# Shaping an antibody against a Fusarium stress-response protein

The binder, an antibody Fv, covers a largely helical surface of a stress-response A/B barrel domain-containing protein from Fusarium. Acidic and basic side chains mingle there, beside a loop and a short strand.

Target: MANRIHRITMFKMPSKDDQAVLLEQYNKLSANQQKDGKPYILSMVVGAADEDARSQGYHFVSKTEFASMEDMKYYDDECKAHNDLKTAVKTLGVQGVLTIYFKPQAIGGVDNA

Starting design: VH: EVQLVQSGAEVKKPGESLKISCKGSGYTSTRYLIHWVRQAPGQRLEWMGSINSSDNKPAYNQKFKDRFVFSLDTSVSTAYLQISSLKAEDTAVYYCARHTVTGMEYWGQGTTVTVSS VL: DIQMTQSPSSVSASVGDRVTITCSASQGIYGELNWYQQKPGKAPKLLIYHAKYLQSGVPSRFSGSGSGTDFTLTISSLQPEDFATYYCQYDNLFYSTFGGGTKLEIK

The predicted pose of the binder on its target:
């Protein structure tokens, strides 16, 4: 948990059918992701956004965690499973994508010990 | 067995309009992305834009946003490129291409357009 | 917009030679780069996708490498049928850009 790189990618994707396809692509990513033959994405949580006026048109979100900036760079540049997802998304009605990443500066919540 | 077949060559005068068709066959998916790519004689490939079957919404290269219109008739798996107010500089071969999970894998044969004064 | 600079613009080589062609992006492109071969009078053919993966049916003498902004197409042993123009392509979700092309002439 500590020292991980946290990453959020959000999609403007109004079609529910396209959101379902994107979810399937993230399931394939989860199953196939590997670096040197081993899984390397430490956490991946993906879902359609619930309706809320504050969402500003974002309909879908993924949150991933990596052990290092090196692993996140591998995810961006080299990971075949992620590249397959990026290409498959091109046939979906995407109107925008936001990606941010960060290291935790504060950690909390009742479940964190 | 995926094929893209484009309409035939066009010879036009400046100021006229034309519409190129790109009919696909062999598709197993209703989701596809069609690109339009231009190549003037002796010149590089030039991406013009694309149209997505999922929302029928075109995306244009900024250079081509004014006189070029993409459309799609999904009932017959056919993409169209309409060019209005033709100029001599529009003389080129126009390709359609279908993007797959790898890239622009399937290409039409090209449509040669000649615009002469 | 991202600019794709391809070099050399042309090259002459003999059958059996190793040929390299480079493609540089004006900023990082996250491996979203493809390579195409185009023979005179024909549509382009996809060779390499995601910088380094060989498209089905493409001979193994073709390979791609690079990351960040700098990418290379290599033909390890040139064959007579490799006479063509080669293009790199930035293949982004929202737009695309081709390089200027490299004309490969076989002596």
């Amino acid at each position: 948990m500590a020292n991980r790189i946290h990453r959020i990618t959000m999609f403007k994707m109004p079609s529910k059918d396209d959101q379902a396809v994107l979810l399937e692509q993230y399931n394939k990513l989860s199953a196939n992701q590997q670096k040197d033959g081993k899984p390397y994405i430490l956490s991946m949580v993906v879902g359609a956004a619930d309706e809320d006026a504050r969402s500003q048109g974002y309909h879908f979100v993924s949150k991933t965690e990596f052990a290092s900036m090196e692993d996140m760079k591998y995810y961006d540049d080299e990971c075949k499973a992620h590249n397959d997802l990026k290409t498959a998304v091109k046939t979906l009605g995407v109107q925008g994508v936001l990606t941010i990443y960060f290291k935790p500066q504060a950690i909390g919540g009742v479940d964190n010990a | 067995e995926v094929q893209l077949v484009q309409s035939g060559a066009e010879v036009k005068k400046p100021g006229e309009s034309l519409k190129i068709s790109c009919k696909g066959s062999g598709y197993t998916s209703t989701r596809y992305l069609i690109h339009w790519v231009r190549q003037a004689p002796g010149q590089r490939l030039e991406w013009m834009g694309s149209i997505n079957s999922s929302d029928n919404k075109p995306a244009y290269n900024q250079k081509f946003k004014d006189r070029f219109v993409f459309s799609l008739d999904t009932s017959v798996s056919t993409a169209y490129l309409q060019i209005s107010s033709l100029k001599a500089e529009d003389t080129a071969v126009y390709y359609c291409a279908r993007h797959t999970v790898t890239g622009m894998e399937y290409w039409g044969q090209g449509t040669t357009v000649t615009v002469s004064s | 917009d991202i600019q794709m600079t391809q070099s050399p613009s042309s090259v002459s080589a003999s059958v059996g030679d190793r040929v390299t062609i480079t493609c540089s992006a004006s900023q990082g492109i996250y491996g979203e780069l493809n390579w195409y071969q185009q023979k005179p009078g024909k549509a382009p053919k996809l060779l390499i996708y995601h910088a380094k993966y060989l498209q089905s049916g493409v001979p193994s003498r073709f390979s791609g490498s690079g990351s960040g902004t700098d990418f290379t197409l290599t033909i390890s042993s040139l064959q007579p049928e490799d006479f063509a123009t080669y293009y790199c392509q930035y293949d982004n979700l929202f737009y695309s850009t081709f390089g200027g092309g490299t004309k490969l002439e076989i002596k």

Every structure and every effect on binding here is computed, not measured. Numbering runs sequentially along each chain. Binder residues are marked heavy or light, and unmarked residues are the target's. The working design is the best so far, initially the starting one.

## Design 1

Problem: Would dropping light H50Y mean missing a better binder?

Solution: No, predicted binding is about the same. In CDR-L2, light His50 hydrogen-bonds to Thr87 and the Asn83 backbone. Tyrosine keeps only the packing against Asn83, apparently at little cost. The working design stays.

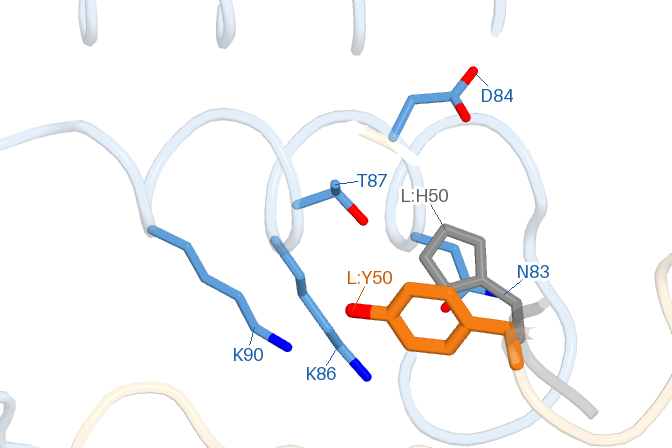
Light H50Y near Asn83 and Thr87, with the old side chain gray, the new one orange and target residues blue. Each close-up shows one of several predicted models, with close polar atoms joined by dashes; the description keeps to bonds found in a majority of the models.

## Design 2

Problem: Is binding impaired by light G31L + Y53D?

Solution: Yes, it is predicted to weaken. Light Leu31 settles against Asp77, but replacing light Tyr53 forfeits packing on Lys80 and a hydrogen bond to the Glu78 backbone. Bonds to Lys86 also disappear. Either substitution could be responsible, and neither is kept.

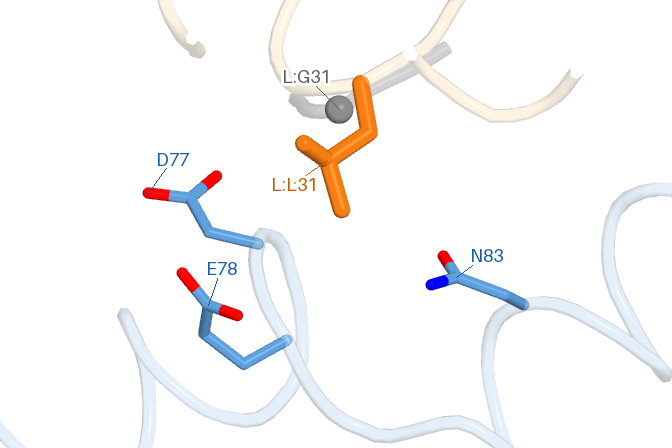
Light G31L near Asp77 and Glu78.

## Design 3

Problem: Which way does heavy L33I + light Y30P shift affinity?

Solution: Predicted affinity falls steeply. Heavy Leu33 originally rests on Lys90, while light Tyr30 lies against Asp76 and bonds to Lys86 through its backbone. The new complex cannot be placed reliably. Proline may distort CDR-L1, or branched isoleucine may fit poorly. Both are discarded.

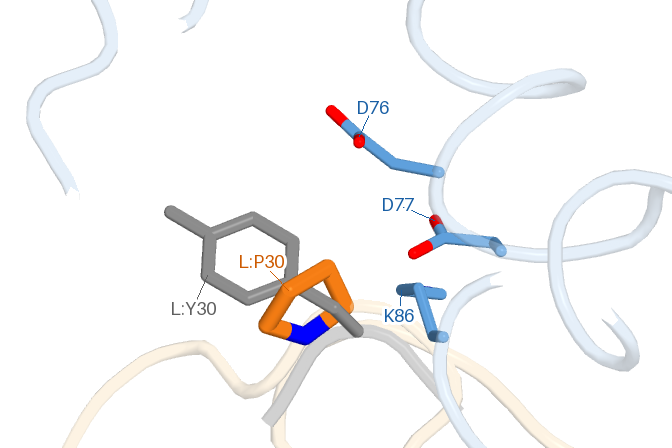
Light Y30P near Asp76 and Lys86.

## Design 4

Problem: Does heavy R31L improve on the working design?

Solution: No, modelled binding declines sharply. In CDR-H1, heavy Arg31 forms a salt bridge with Asp18, bonds to the Asp17 backbone and touches Val21. Leucine offers neither charge nor side-chain hydrogen bonds, and no dependable binding arrangement emerges. The arginine, likely an anchor, stays.

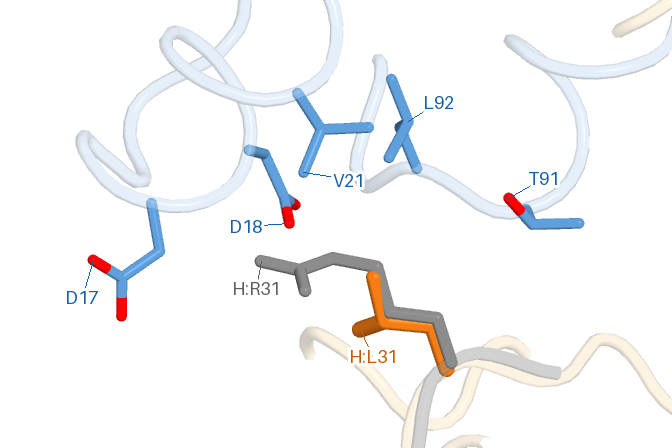
Heavy R31L near Asp17, Asp18 and Val21.

## Design 5

Problem: Would skipping heavy H99N + light Y53R + light D91V cost us a better binder?

Solution: No, predicted binding declines. Light Val91 still touches Lys90 but loses aspartate's salt bridge and backbone hydrogen bond, and heavy Asn99 only grazes that lysine. Light Arg53 puts positive charge beside Lys80. Poorer charge matching is a plausible cause, and all three are dropped.

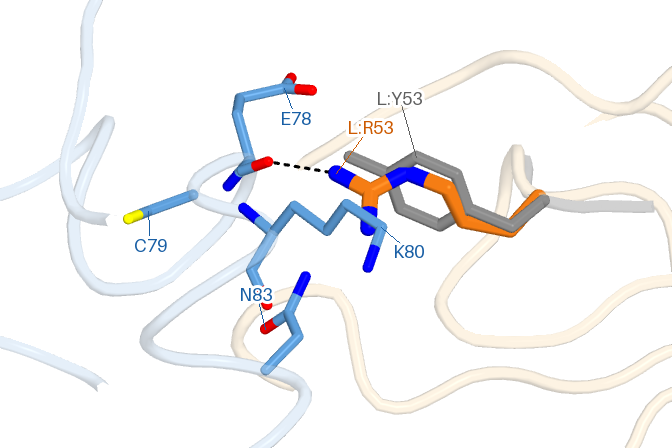
Light Y53R near Glu78 and Lys80.

## Design 6

Problem: Does light Y30F harm binding?

Solution: No, binding is predicted to hold. Phenylalanine retains the packing on Asp76 and the backbone bond to Lys86, suggesting that the hydroxyl is dispensable. With no gain, tyrosine stays.

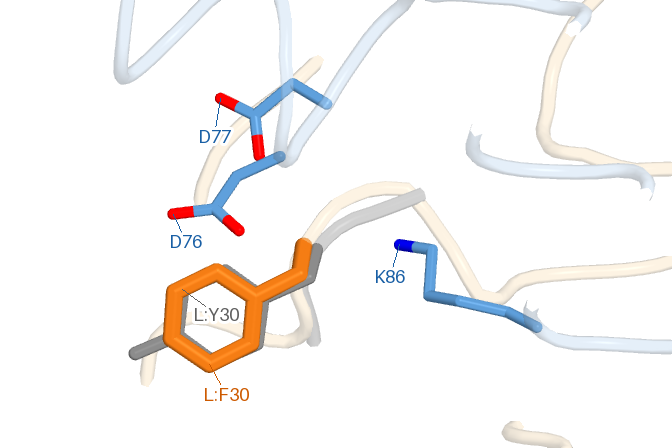
Light Y30F near Asp76 and Lys86.

## Design 7

Problem: In which direction does heavy Y32F + light N92I move affinity?

Solution: Downward, in the prediction. Heavy position 32 loses a faint contact with Thr91, and light position 92 still just brushes Lys90. Elsewhere, heavy Ser54 releases Asp18 and light Phe94 leaves Val97, though light Glu32 gains a salt bridge to Lys90. The harm may be indirect, and the pair is rejected.

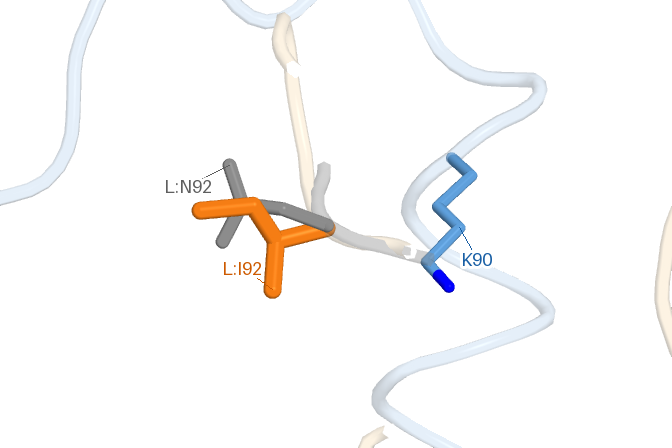
Light N92I near Lys90.

## Design 8

Problem: Compared with the working design, does heavy H99D + heavy V101N + light K52H bind better?

Solution: No, computed binding is on a par. Heavy Asp99 adds a salt bridge to Lys90, while light His52 gives up the one to Glu78. Heavy Asn101 rests on Thr87, without valine's backbone bond there or its contact with Ala88. Gains and losses may cancel, and none of the three is kept.

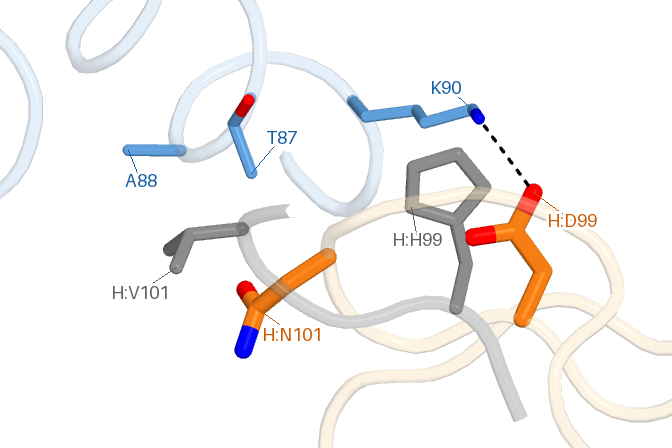
Heavy H99D + V101N near Thr87, Ala88 and Lys90.

## Design 9

Problem: If I leave out light N92G, do I miss a better binder?

Solution: Yes, predicted binding improves. Both residues at this CDR-L3 position scarcely reach Lys90, and some contacts elsewhere vanish, including light Glu32's salt bridge to Lys86. The contacts do not explain the gain, though glycine may let the loop bend more comfortably. This becomes the working design.

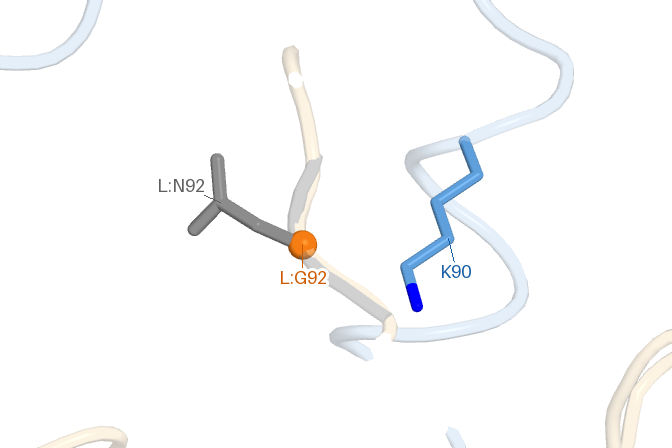
Light N92G near Lys90.

## Design 10

Problem: Is binding weakened by heavy N52T + H99Q?

Solution: No, it is expected to be preserved. In CDR-H2, heavy Asn52 bonds to the backbones of Lys90, Thr91 and Leu92, whereas threonine keeps only the Thr91 bond. Heavy position 99 remains marginal, and light Glu32 regains Lys86, perhaps compensating. The working design stands.

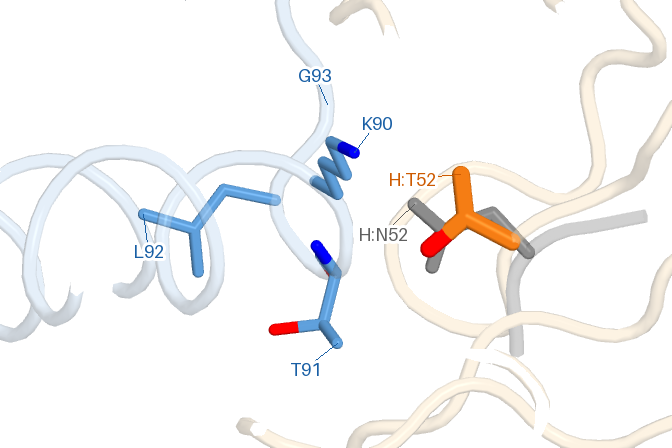
Heavy N52T near Lys90, Thr91 and Leu92.

## Design 11

Problem: Which way does affinity go with heavy V101N + light K52R?

Solution: Upward, as modelled. Heavy position 101 only skims Thr87 before and after, and light Arg52 packs against Glu78 where lysine forms a salt bridge. These contacts give no clear reason, and neither substitution can be credited alone. Both are carried forward.

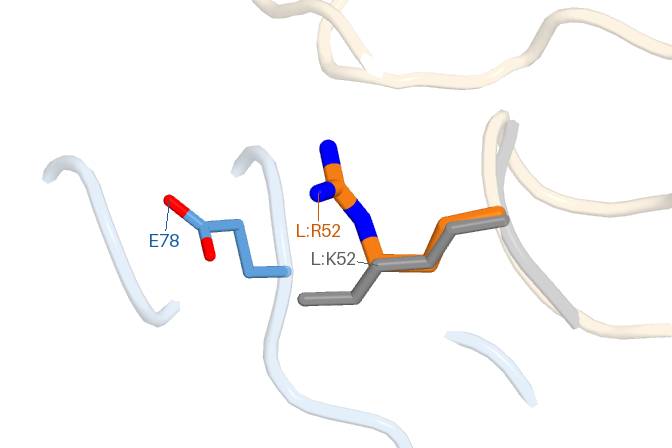
Light K52R near Glu78.

## Design 12

Problem: Does heavy N101S bind better than the working design?

Solution: No, the two are predicted to be comparable. Serine, like asparagine, hardly touches Thr87, which may be why this CDR-H3 position accepts either. Heavy His99 regains its packing on Lys90 without evident benefit. Asparagine stays.

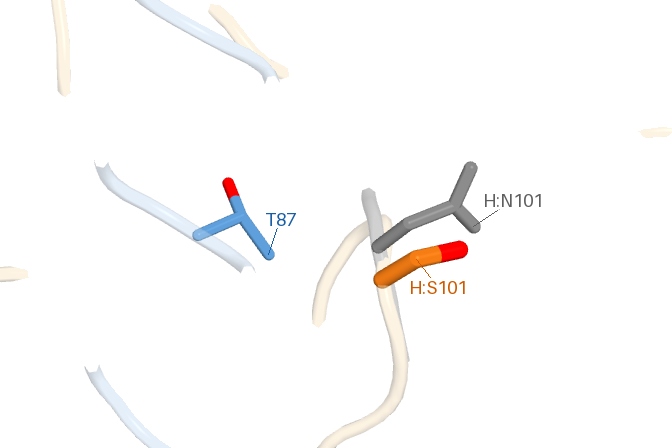
Heavy N101S near Thr87.

## Design 13

Problem: Would setting aside heavy N52L mean losing a better binder?

Solution: No, modelled binding is similar. Leucine trades hydrogen bonds to the Lys90 and Leu92 backbones for packing against both Thr91 and Leu92. Together with the threonine result, this suggests that those bonds are replaceable. Asparagine is retained.

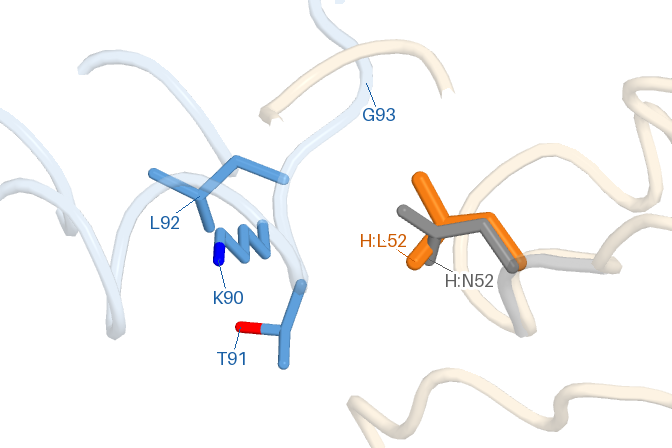
Heavy N52L near Lys90, Thr91 and Leu92.

## Design 14

Problem: Is binding impaired by light I29V + H50Y + Q55E?

Solution: Not at all; it is predicted to strengthen. Light Tyr50 spreads across Lys80, Asn83, Asp84 and Thr87, hydrogen-bonding to the last three and extending histidine's footprint. Light Tyr53 loses its bond to Glu78, and light positions 29 and 55 make no lasting contact.

Tyrosine's broad ring and hydroxyl suit this polar helix face. Yet light H50Y alone brings no gain in Design 1, so any benefit probably depends on its companions or earlier substitutions. All three join the working design.

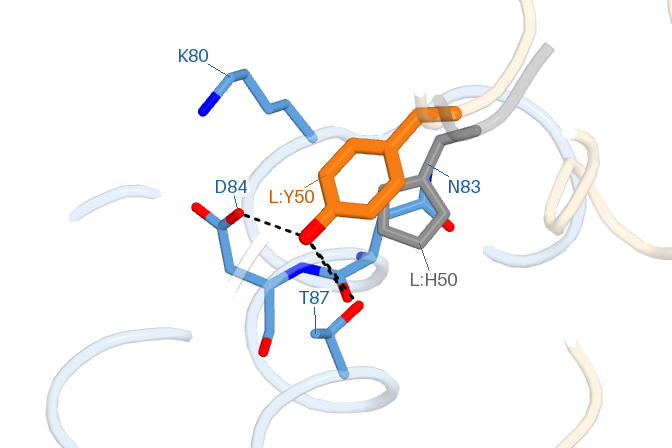
Light H50Y near Lys80, Asn83, Asp84 and Thr87.

## Design 15

Problem: In which direction does heavy S54R + G103A shift affinity?

Solution: Neither; predicted affinity is about level. Heavy Ser54 bonds to the Thr91 and Gly93 backbones, while arginine merely brushes Asp17, Asp18 and Thr91. Heavy Asn52 also loses its backbone bonds, and heavy position 103 stays off the target. The contacts do not explain this tolerance. Neither substitution is adopted.

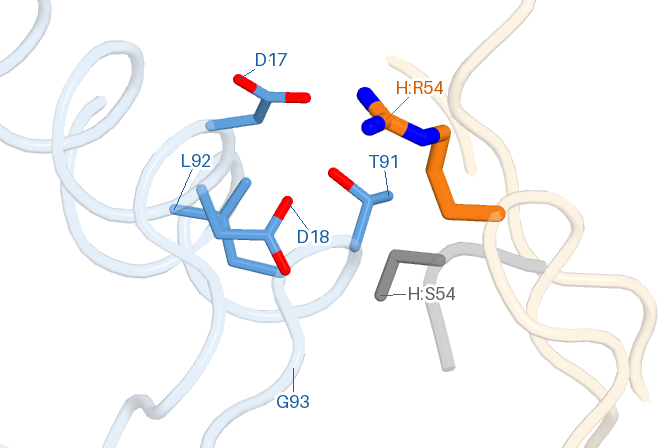
Heavy S54R near Asp17, Asp18 and Thr91.

## Design 16

Problem: Does heavy S54R + heavy G103A + light E32D improve on the working design?

Solution: No, computed binding is much the same. Heavy Arg54 now forms a salt bridge with Asp18, and heavy Ala103 makes no steady contact. Shortening light Glu32 to aspartate moves its salt bridge from Lys90 to Lys86. Light Arg52 gains one with Glu78, but lost hydrogen bonds around heavy positions 52 and 54 may offset the additions. The working design stays.

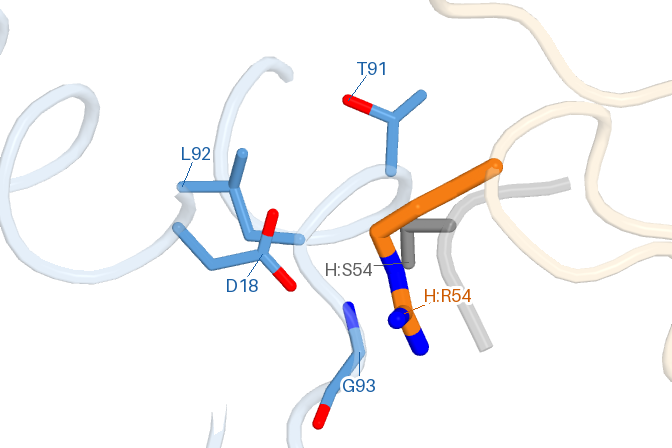
Heavy S54R near Asp18, Thr91 and Gly93.

## What this target wants

Design 14 is the best overall, with a confidently modelled interface and far better predicted binding than the start. It carries heavy V101N and light I29V + H50Y + K52R + Q55E + N92G.

Final design: VH: EVQLVQSGAEVKKPGESLKISCKGSGYTSTRYLIHWVRQAPGQRLEWMGSINSSDNKPAYNQKFKDRFVFSLDTSVSTAYLQISSLKAEDTAVYYCARHTNTGMEYWGQGTTVTVSS VL: DIQMTQSPSSVSASVGDRVTITCSASQGVYGELNWYQQKPGKAPKLLIYYARYLESGVPSRFSGSGSGTDFTLTISSLQPEDFATYYCQYDGLFYSTFGGGTKLEIK

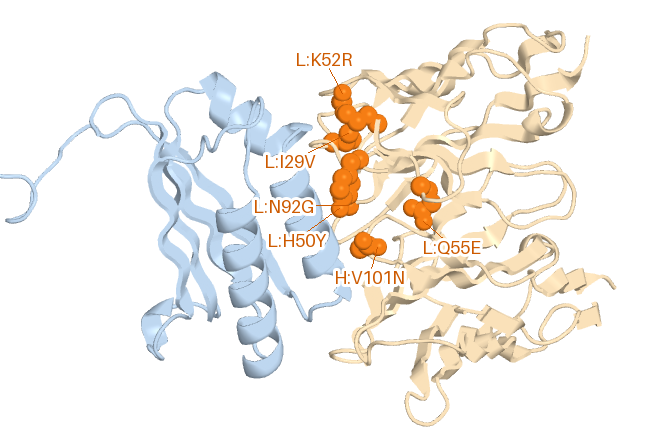
The final complex, with the target pale blue, the binder pale orange and side chains that differ from the start as orange spheres.

The predictions favor arginine at heavy 31, facing Asp18, and acidic residues at light 32 and 91, near Lys86 and Lys90. Heavy Leu33 and light Leu93 supply nonpolar packing against Lys90, and light Phe94 covers Val94 through Val97, although their individual contributions are untested.

Along the helical face, they favor aromatic rings: tyrosine or phenylalanine at light 30, tyrosine at light 53 and, in the final context, tyrosine at light 50. Glycine is preferred at light 92, while heavy 52, 54 and 101 tolerate alternatives.

The clearest thing to avoid is trading heavy Arg31 for leucine. Proline at light 30, a charge at light 53 and valine at light 91 also look risky, though each appears only alongside other substitutions. Extra salt bridges do not reliably improve predicted binding.